# Mutating a nanobody against a Streptomyces DUF4232 protein

The target is a DUF4232 domain-containing protein from Streptomyces.

Target sequence: MSLTSSAFRRGHRVAAASLIAATALAVTAGTASAQSGSAPQPASATCAAKDLGLRLGDSDPGAGNIRYPLVFTNKGKNTCSLRGFPGVSLLAGDGQKIGAPATREGAAGQTVELAPGKSAHATLRTINEGLNDTPCWTTGKIVHVYAPNSKDAMTLRTQGLRVCGGVFTVSAVTPGTEG

Starting nanobody: QVQLQESGGGLVQAGGSLRLSCAASGNISSLWVMGWYRQAPGKERELVASIINVGITNYADSVKGRFTISRDNAKNTVYLQMNSLKPEDTAVYYCAAGDGSNPFTVNNNEDDYDYWGQGTQVTVSS

Predicted starting complex, target first:
Amino acid sequence: MSLTSSAFRRGHRVAAASLIAATALAVTAGTASAQSGSAPQPASATCAAKDLGLRLGDSDPGAGNIRYPLVFTNKGKNTCSLRGFPGVSLLAGDGQKIGAPATREGAAGQTVELAPGKSAHATLRTINEGLNDTPCWTTGKIVHVYAPNSKDAMTLRTQGLRVCGGVFTVSAVTPGTEG
Amino acid sequence: QVQLQESGGGLVQAGGSLRLSCAASGNISSLWVMGWYRQAPGKERELVASIINVGITNYADSVKGRFTISRDNAKNTVYLQMNSLKPEDTAVYYCAAGDGSNPFTVNNNEDDYDYWGQGTQVTVSS
Repeated sequence: MSLTSSAFRRGHRVAAASLIAATALAVTAGTASAQSGSAPQPASATCAAKDLGLRLGDSDPGAGNIRYPLVFTNKGKNTCSLRGFPGVSLLAGDGQKIGAPATREGAAGQTVELAPGKSAHATLRTINEGLNDTPCWTTGKIVHVYAPNSKDAMTLRTQGLRVCGGVFTVSAVTPGTEG
Repeated sequence: QVQLQESGGGLVQAGGSLRLSCAASGNISSLWVMGWYRQAPGKERELVASIINVGITNYADSVKGRFTISRDNAKNTVYLQMNSLKPEDTAVYYCAAGDGSNPFTVNNNEDDYDYWGQGTQVTVSS
């Protein structure tokens, strides 16, 4: 008598994980709460150096001054903000420091919100050669920049930026590419 | 007009080290920035490290303290020393270079890099 119907292997049983559905009594009080007034909007994060483009605009001479817009552009996907003064130094083509960093000039300004693709600028200023007795520095070939409140440097090559008269200043950022 | 050739990739155990090299050839007299990007399967390509011709560097946060970029301007070669490798570092590593005709800086922006290598595989086994 072959009564070996032990072909029922354990693996043949679908242990239906009949999890006893815990009867979730959905007490659906309409907790779609109307927003109770306007929540404060979160401030935009400070623009990270990795999300910023940088360029030095053309010189703008006038009244014995030479000004350059230092333009920051949000290249990222999210709105971010800038406020205050960038840090700016000049380097020679071999990377040697030229003179001192730019000194701050003017008011600290307001926070600038930058949607993707929007720009803010700071103004670099020097003076014409010969307006005082202080000679010009060696011509800068590299501009070394910290965006306002950033510890991550940005650098760019320039055809030449020559500081004269010991005057090298930078403004706080304002909206747009020129001021 | 610039060719980039990577070398030094391979298989390494976690905790190990590799050194990548990338040699530039062609019309190379104006190269400004060189760097390394990586792309893991199913991920976007990301900056690893970059260096300009005067030795200023930038690193991704995920590799700071473990990776070192260096550059030999006479040979137009960039190196990436990768220490304390983790399985998460497994990727194709691409050398990239820019000649400075763009106004952008050495940072995380791919738009600053005009030339790209073919890539070299780095695999870190656990």

Every structure and binding outcome here is computed, and none has been measured.

## Trial 1

Trp32Thr in CDR1 comes together with Pro103Gln and Asn108Tyr in CDR3, numbering sequentially along each chain. Trp32 rests against target Ile142 and Arg157, Pro103 grazes target Leu54 and Leu156, and Asn108 lies against target Lys50.

The combination is predicted to diminish binding sharply and is dropped. The nanobody can no longer be placed reliably. Losing the large aromatic ring may matter, but the three effects cannot be separated.

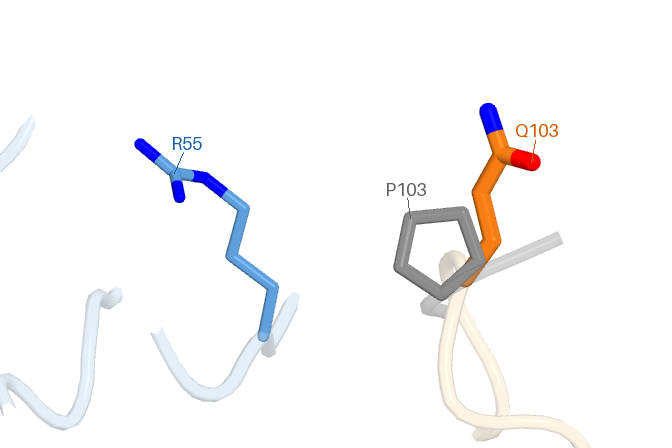
Pro103Gln near target Arg55, with the old side chain gray, the new one orange and target residues blue. Here and below, any dashes link polar atoms that lie close in one sampled model; the text follows the consensus of the predictions, so the two can differ.

## Trial 2

Next come Ile56Thr in CDR2 and Val106Asn and Asn107Phe in CDR3. Ile56 brushes target Leu91, His144 and Thr155, Val106 brushes target Ala153 and Thr155, and Asn107 hydrogen-bonds to the backbone of target Leu52.

This variant is expected to be a much weaker binder and is discarded. No dependable pose emerges. Phenylalanine cannot make asparagine's side-chain hydrogen bond, though the two polar substitutions could equally be responsible.

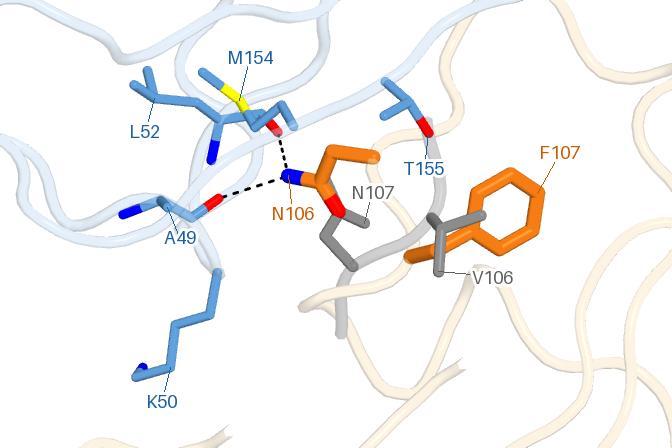
Val106Asn and Asn107Phe with target Ala49, Lys50, Leu52, Met154 and Thr155.

## Trial 3

Asn107Val alone replaces the amide that bonds to the backbone of target Leu52.

Predicted binding is essentially unchanged, so the starting design stands. Valine only skims target Thr155, and binder Asp61 comes close to the like-charged target Asp152. The hydrogen bond appears dispensable, so its loss alone probably does not explain trial 2.

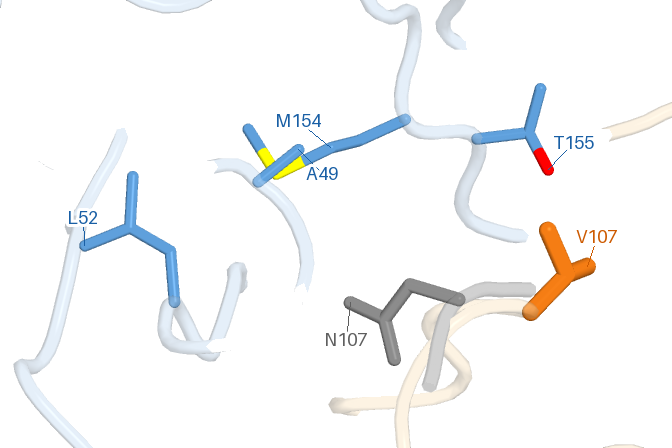
Asn107Val with target Ala49, Leu52, Met154 and Thr155.

## Trial 4

Ile52Arg changes a CDR2 residue in light contact with Thr155, on a target strand.

The mutation is predicted to diminish binding greatly and is not kept. The complex has no trustworthy pose, but a long, charged side chain plausibly fits poorly where a compact hydrophobic one meets the strand.

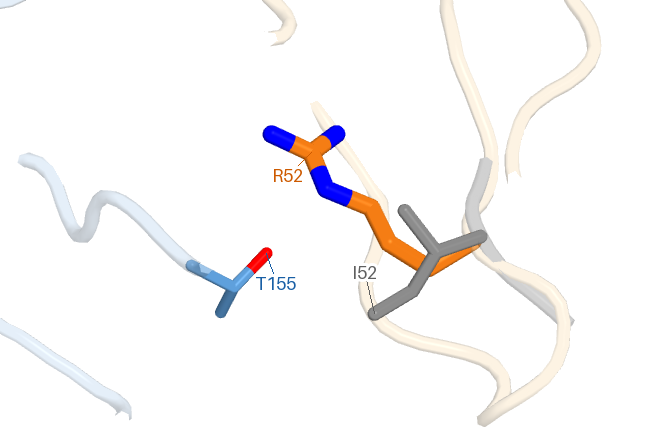
Ile52Arg beside target Thr155, with the variant laid onto the earlier design's pose.

## Trial 5

Val54Ile adds a carbon to a CDR2 side chain nestled against target Asp94, Gly95 and Ile142.

Expected binding stays about level, and valine remains. Isoleucine keeps the same partners while the pose shifts, bringing binder Trp32 against target Thr155 and binder Pro103 against target Leu54. This patch seems to accept either branched hydrophobic residue.

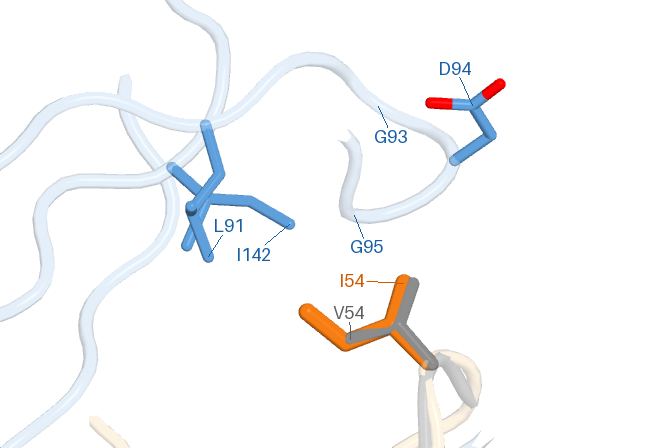
Val54Ile with target Leu91, Gly93, Asp94, Gly95 and Ile142, the old binder laid onto the new pose.

## Trial 6

Pro103Glu puts an acid in place of the CDR3 proline that grazes target Leu54 and Leu156.

This is predicted to boost binding, and the variant becomes the best design so far. Glu103 lies against target Arg55. Binder Lys64 also gains a salt bridge to target Asp152, although binder Asp61 approaches that same acid. Charge complementarity near Arg55 may help, as may freeing the loop from proline's constraint.

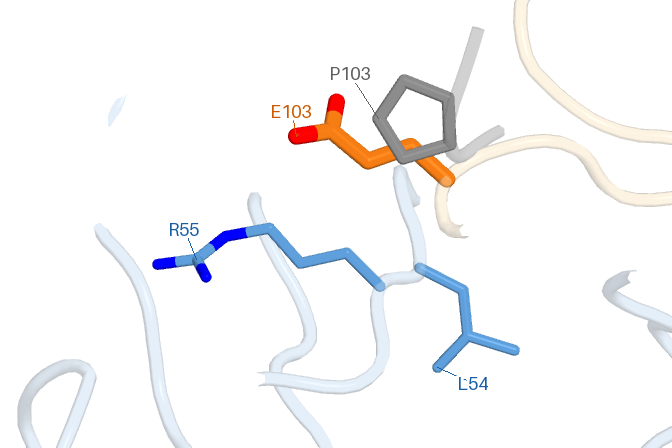
Pro103Glu with target Leu54 and Arg55.

## Trial 7

With Glu103 carried forward, Trp32Phe shrinks the CDR1 ring that sits on target Ile142 and Arg157.

The prediction is for much the same binding, so tryptophan stays. Phenylalanine holds both partners and also reaches target Leu156, suggesting that a smaller aromatic covers this surface adequately.

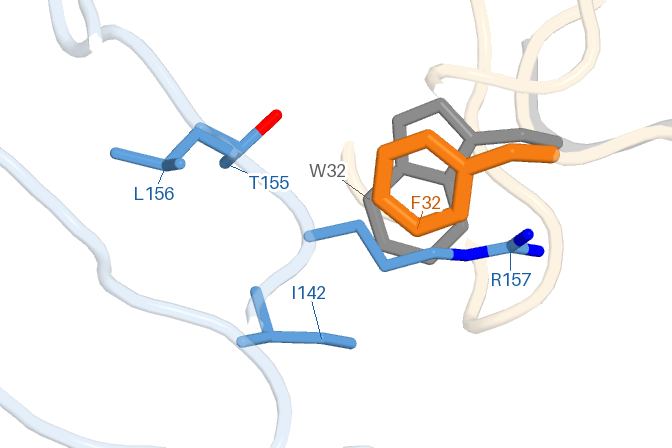
Trp32Phe with target Ile142, Thr155, Leu156 and Arg157.

## Trial 8

Ser30Asp alters a CDR1 serine that has no consistent contact with the target.

The result is expected to be a stronger binder, and Asp30 joins Glu103 in the best design so far. The new carboxylate forms a salt bridge with target Arg157. The likely gain is that an idle position now pairs with a charge already at the interface.

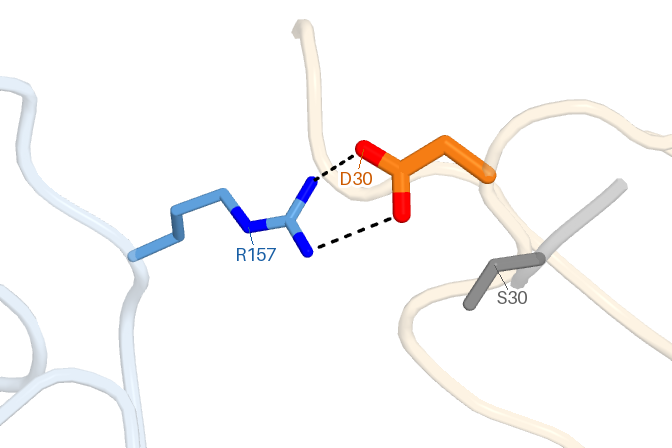
Ser30Asp with target Arg157.

## Trial 9

Phe104Tyr adds a hydroxyl to a CDR3 ring that, in the best design so far, leans on target Arg55.

Little change in binding is predicted, and the mutation is set aside. Tyrosine makes only glancing contact with target Leu54, Thr155 and Leu156, so the ring's contact with Arg55 seems not to be essential.

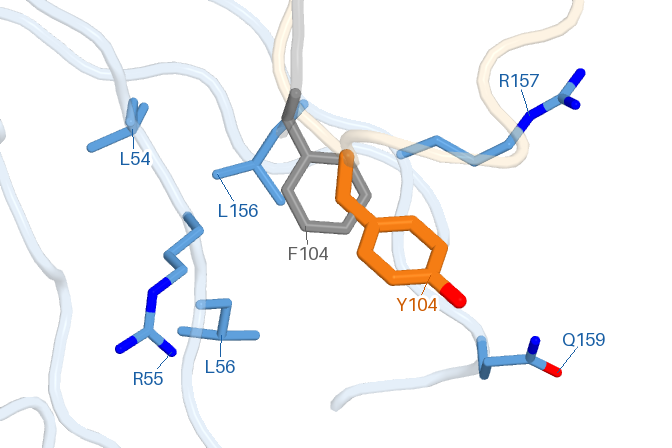
Phe104Tyr with target Leu54, Arg55, Leu56, Leu156, Arg157 and Gln159.

## Trial 10

Trp32Phe returns, now with Asp30 nearby. Here the tryptophan covers target Ile142, Leu156 and Arg157.

Modelled binding is again comparable, and tryptophan is retained. Phenylalanine keeps target Ile142 and Arg157, while binder Glu103 regains contact with target Arg55. The two rings look interchangeable.

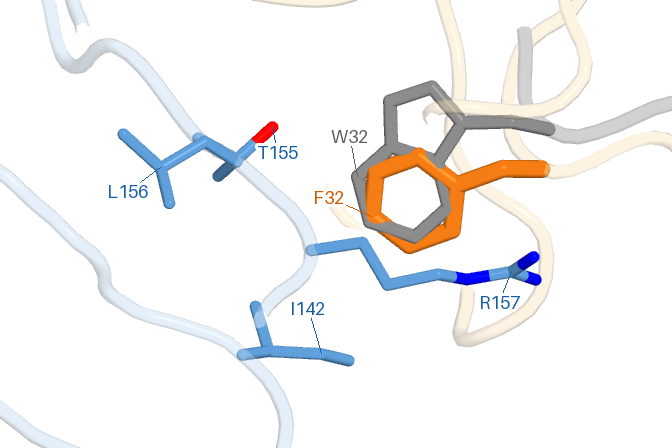
Trp32Phe beside target Ile142, Thr155, Leu156 and Arg157.

## Trial 11

Asn109Tyr changes a CDR3 residue lying against Lys75, in a target loop.

The variant is expected to be neither a stronger nor a weaker binder and is not adopted. Tyrosine meets the same lysine and finds no new partner, which may be why its extra bulk adds nothing.

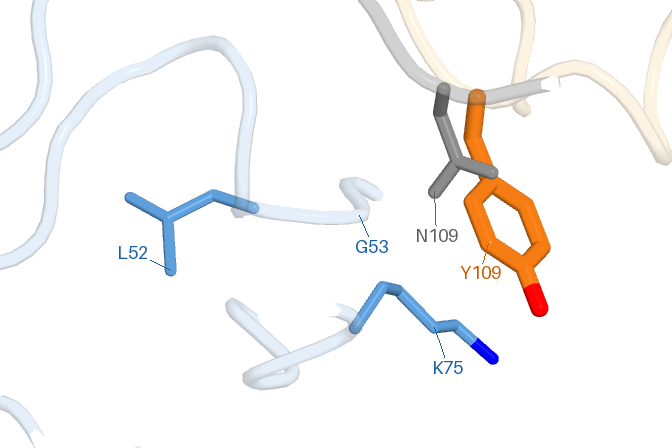
Asn109Tyr with target Leu52, Gly53 and Lys75.

## Trial 12

Thr105Glu introduces an acid where CDR3 lightly touches target Thr155 and Leu156.

It is predicted to diminish binding, so threonine stays. Glutamate only brushes target Thr155, although binder Val106 gains contact with target Leu54. The charge has no evident partner, and threonine's branched shape may better suit a backbone running beside target strands.

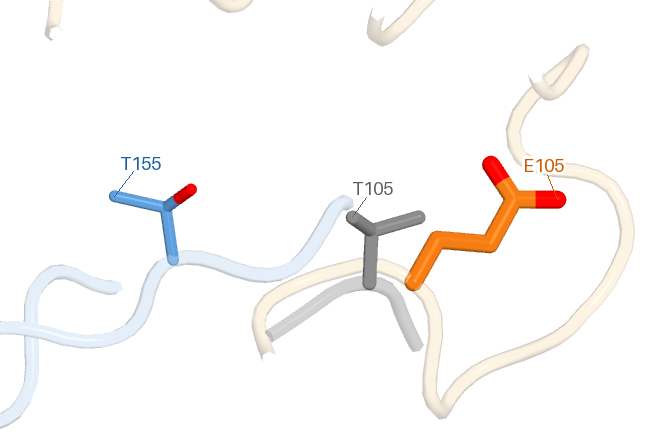
Thr105Glu with target Thr155.

## Trial 13

Trp32Phe and Phe104Tyr are now combined with Gly98Asp in CDR3. Trp32 covers target Ile142, Leu156 and Arg157, Phe104 leans on target Arg55, and Gly98 has no stable target contact.

Together they are predicted to boost binding, and all three enter the best design so far. Phe32 keeps tryptophan's partners, Tyr104 grazes target Leu54 and Arg55, and Asp98 makes no lasting contact. These contacts do not explain the gain. Both aromatic swaps are neutral separately, but Gly98Asp is not tested alone, so either it or the combination could be responsible.

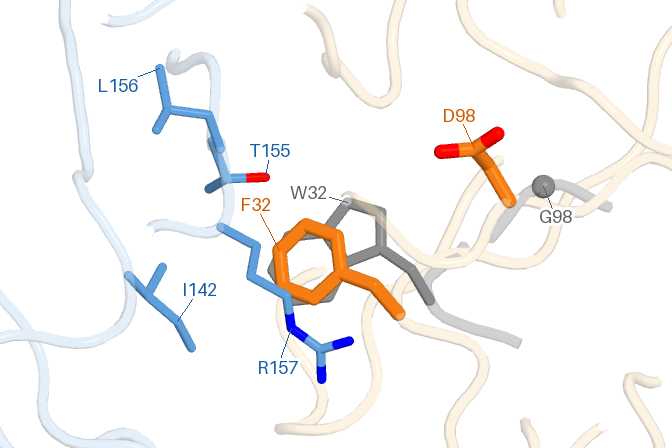
Trp32Phe and Gly98Asp with target Ile142, Thr155, Leu156 and Arg157.

## Trial 14

Val106Asn, this time by itself, replaces a valine now settled against target Gly53, Leu54 and Met154.

Binding is predicted to hold steady, and valine is kept. Asparagine makes only slight contact with target Met154 and Thr155, so close hydrophobic packing here appears optional in this design.

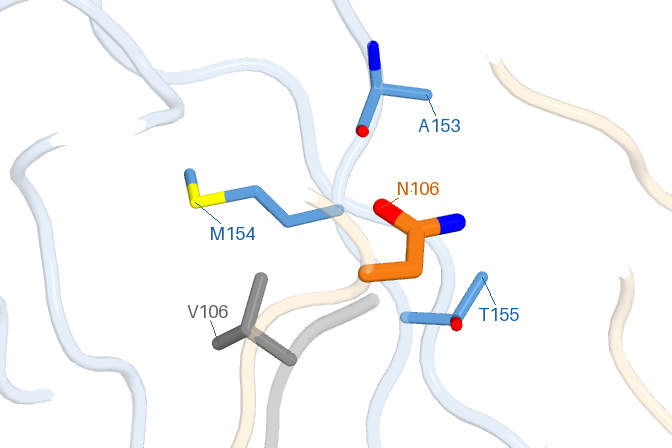
Val106Asn with target Ala153, Met154 and Thr155, the old binder laid onto the new pose.

## Trial 15

Val54Lys in CDR2 accompanies Asn102Asp and Asn108Tyr in CDR3. Val54 sits against target Asp94, Gly95 and Ile142, Asn102 has no regular partner, and Asn108 skims target Ala49, Lys50, Ala153 and Met154.

A far weaker binder is expected, and the set is dropped. No reliable pose remains to interpret. Lysine may suit the valine's niche poorly despite the nearby acid, and Asn108Tyr also features in trial 1, but neither is isolated.

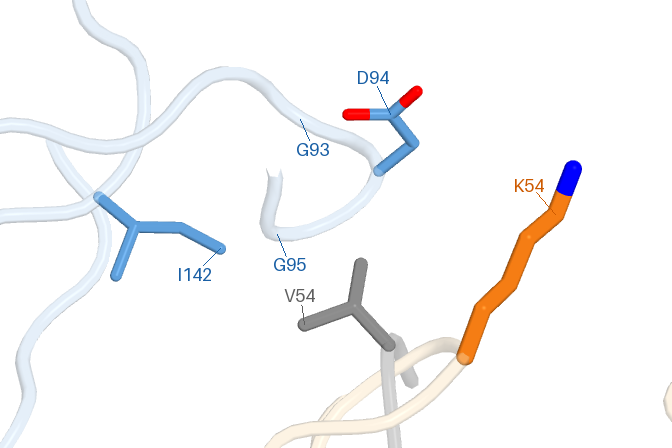
Val54Lys with target Gly93, Asp94, Gly95 and Ile142.

## Trial 16

Gly100Asp gives a side chain to a CDR3 glycine in marginal contact with target Arg157.

This mutation is predicted to diminish binding severely and is rejected. Aspartate still only grazes the arginine, and neighbouring binder Asp99 loses its backbone hydrogen bond to it. Glycine probably permits a loop shape that presents that backbone, an advantage the added opposite charge cannot replace.

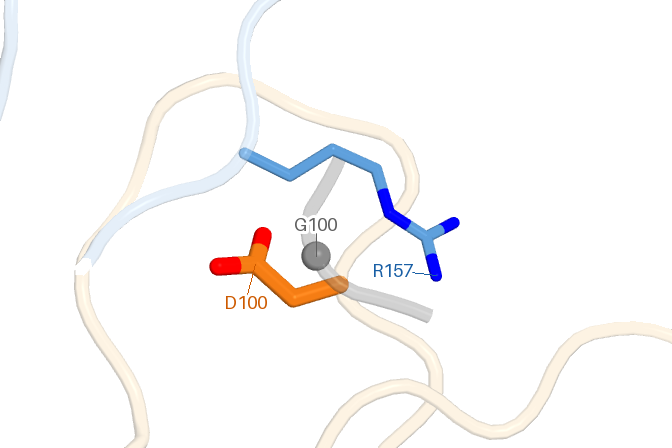
Gly100Asp with target Arg157.

## The final design and what the target favors

The best design overall comes from trial 13 and carries Ser30Asp, Trp32Phe, Gly98Asp, Pro103Glu and Phe104Tyr. It is expected to be a much stronger binder than the starting nanobody, with moderate confidence in the modelled interface.

Final nanobody: QVQLQESGGGLVQAGGSLRLSCAASGNISDLFVMGWYRQAPGKERELVASIINVGITNYADSVKGRFTISRDNAKNTVYLQMNSLKPEDTAVYYCAADDGSNEYTVNNNEDDYDYWGQGTQVTVSS

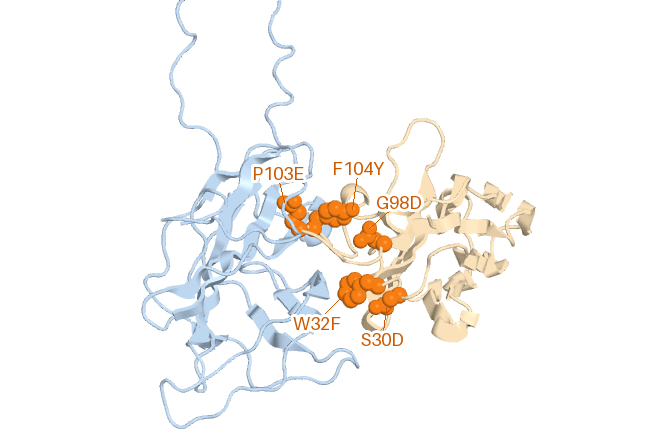
The whole final complex, with the target pale blue, the binder pale orange and side chains that differ from the start as orange spheres.

The predictions favor a binder organized around target Arg157 and Ile142. Arg157 takes a salt bridge from binder Asp30 and a backbone hydrogen bond from binder Asp99. An aromatic at binder position 32, either phenylalanine or tryptophan, covers both target residues. In CDR2, branched hydrophobic side chains are favored, with Ile52 against target Ile142 and Thr155, and valine or isoleucine at 54 against target Asp94, Gly95 and Ile142.

Along CDR3, Thr105 pairs backbone to backbone with target Leu54. Val106 meets target Gly53, Leu54 and Met154, and Asn109 meets target Lys75, though both positions tolerate the substitution tried alone. Glutamate is favored over proline at 103, even though it is not among the final design's main contacts. The binder's framework adds a salt bridge from Glu44 to target Lys77.

The predictions argue against arginine at binder position 52, glutamate at 105 and aspartate at 100. An acid near a target arginine is favored where it can reach its partner without disturbing the backbone contacts already in place.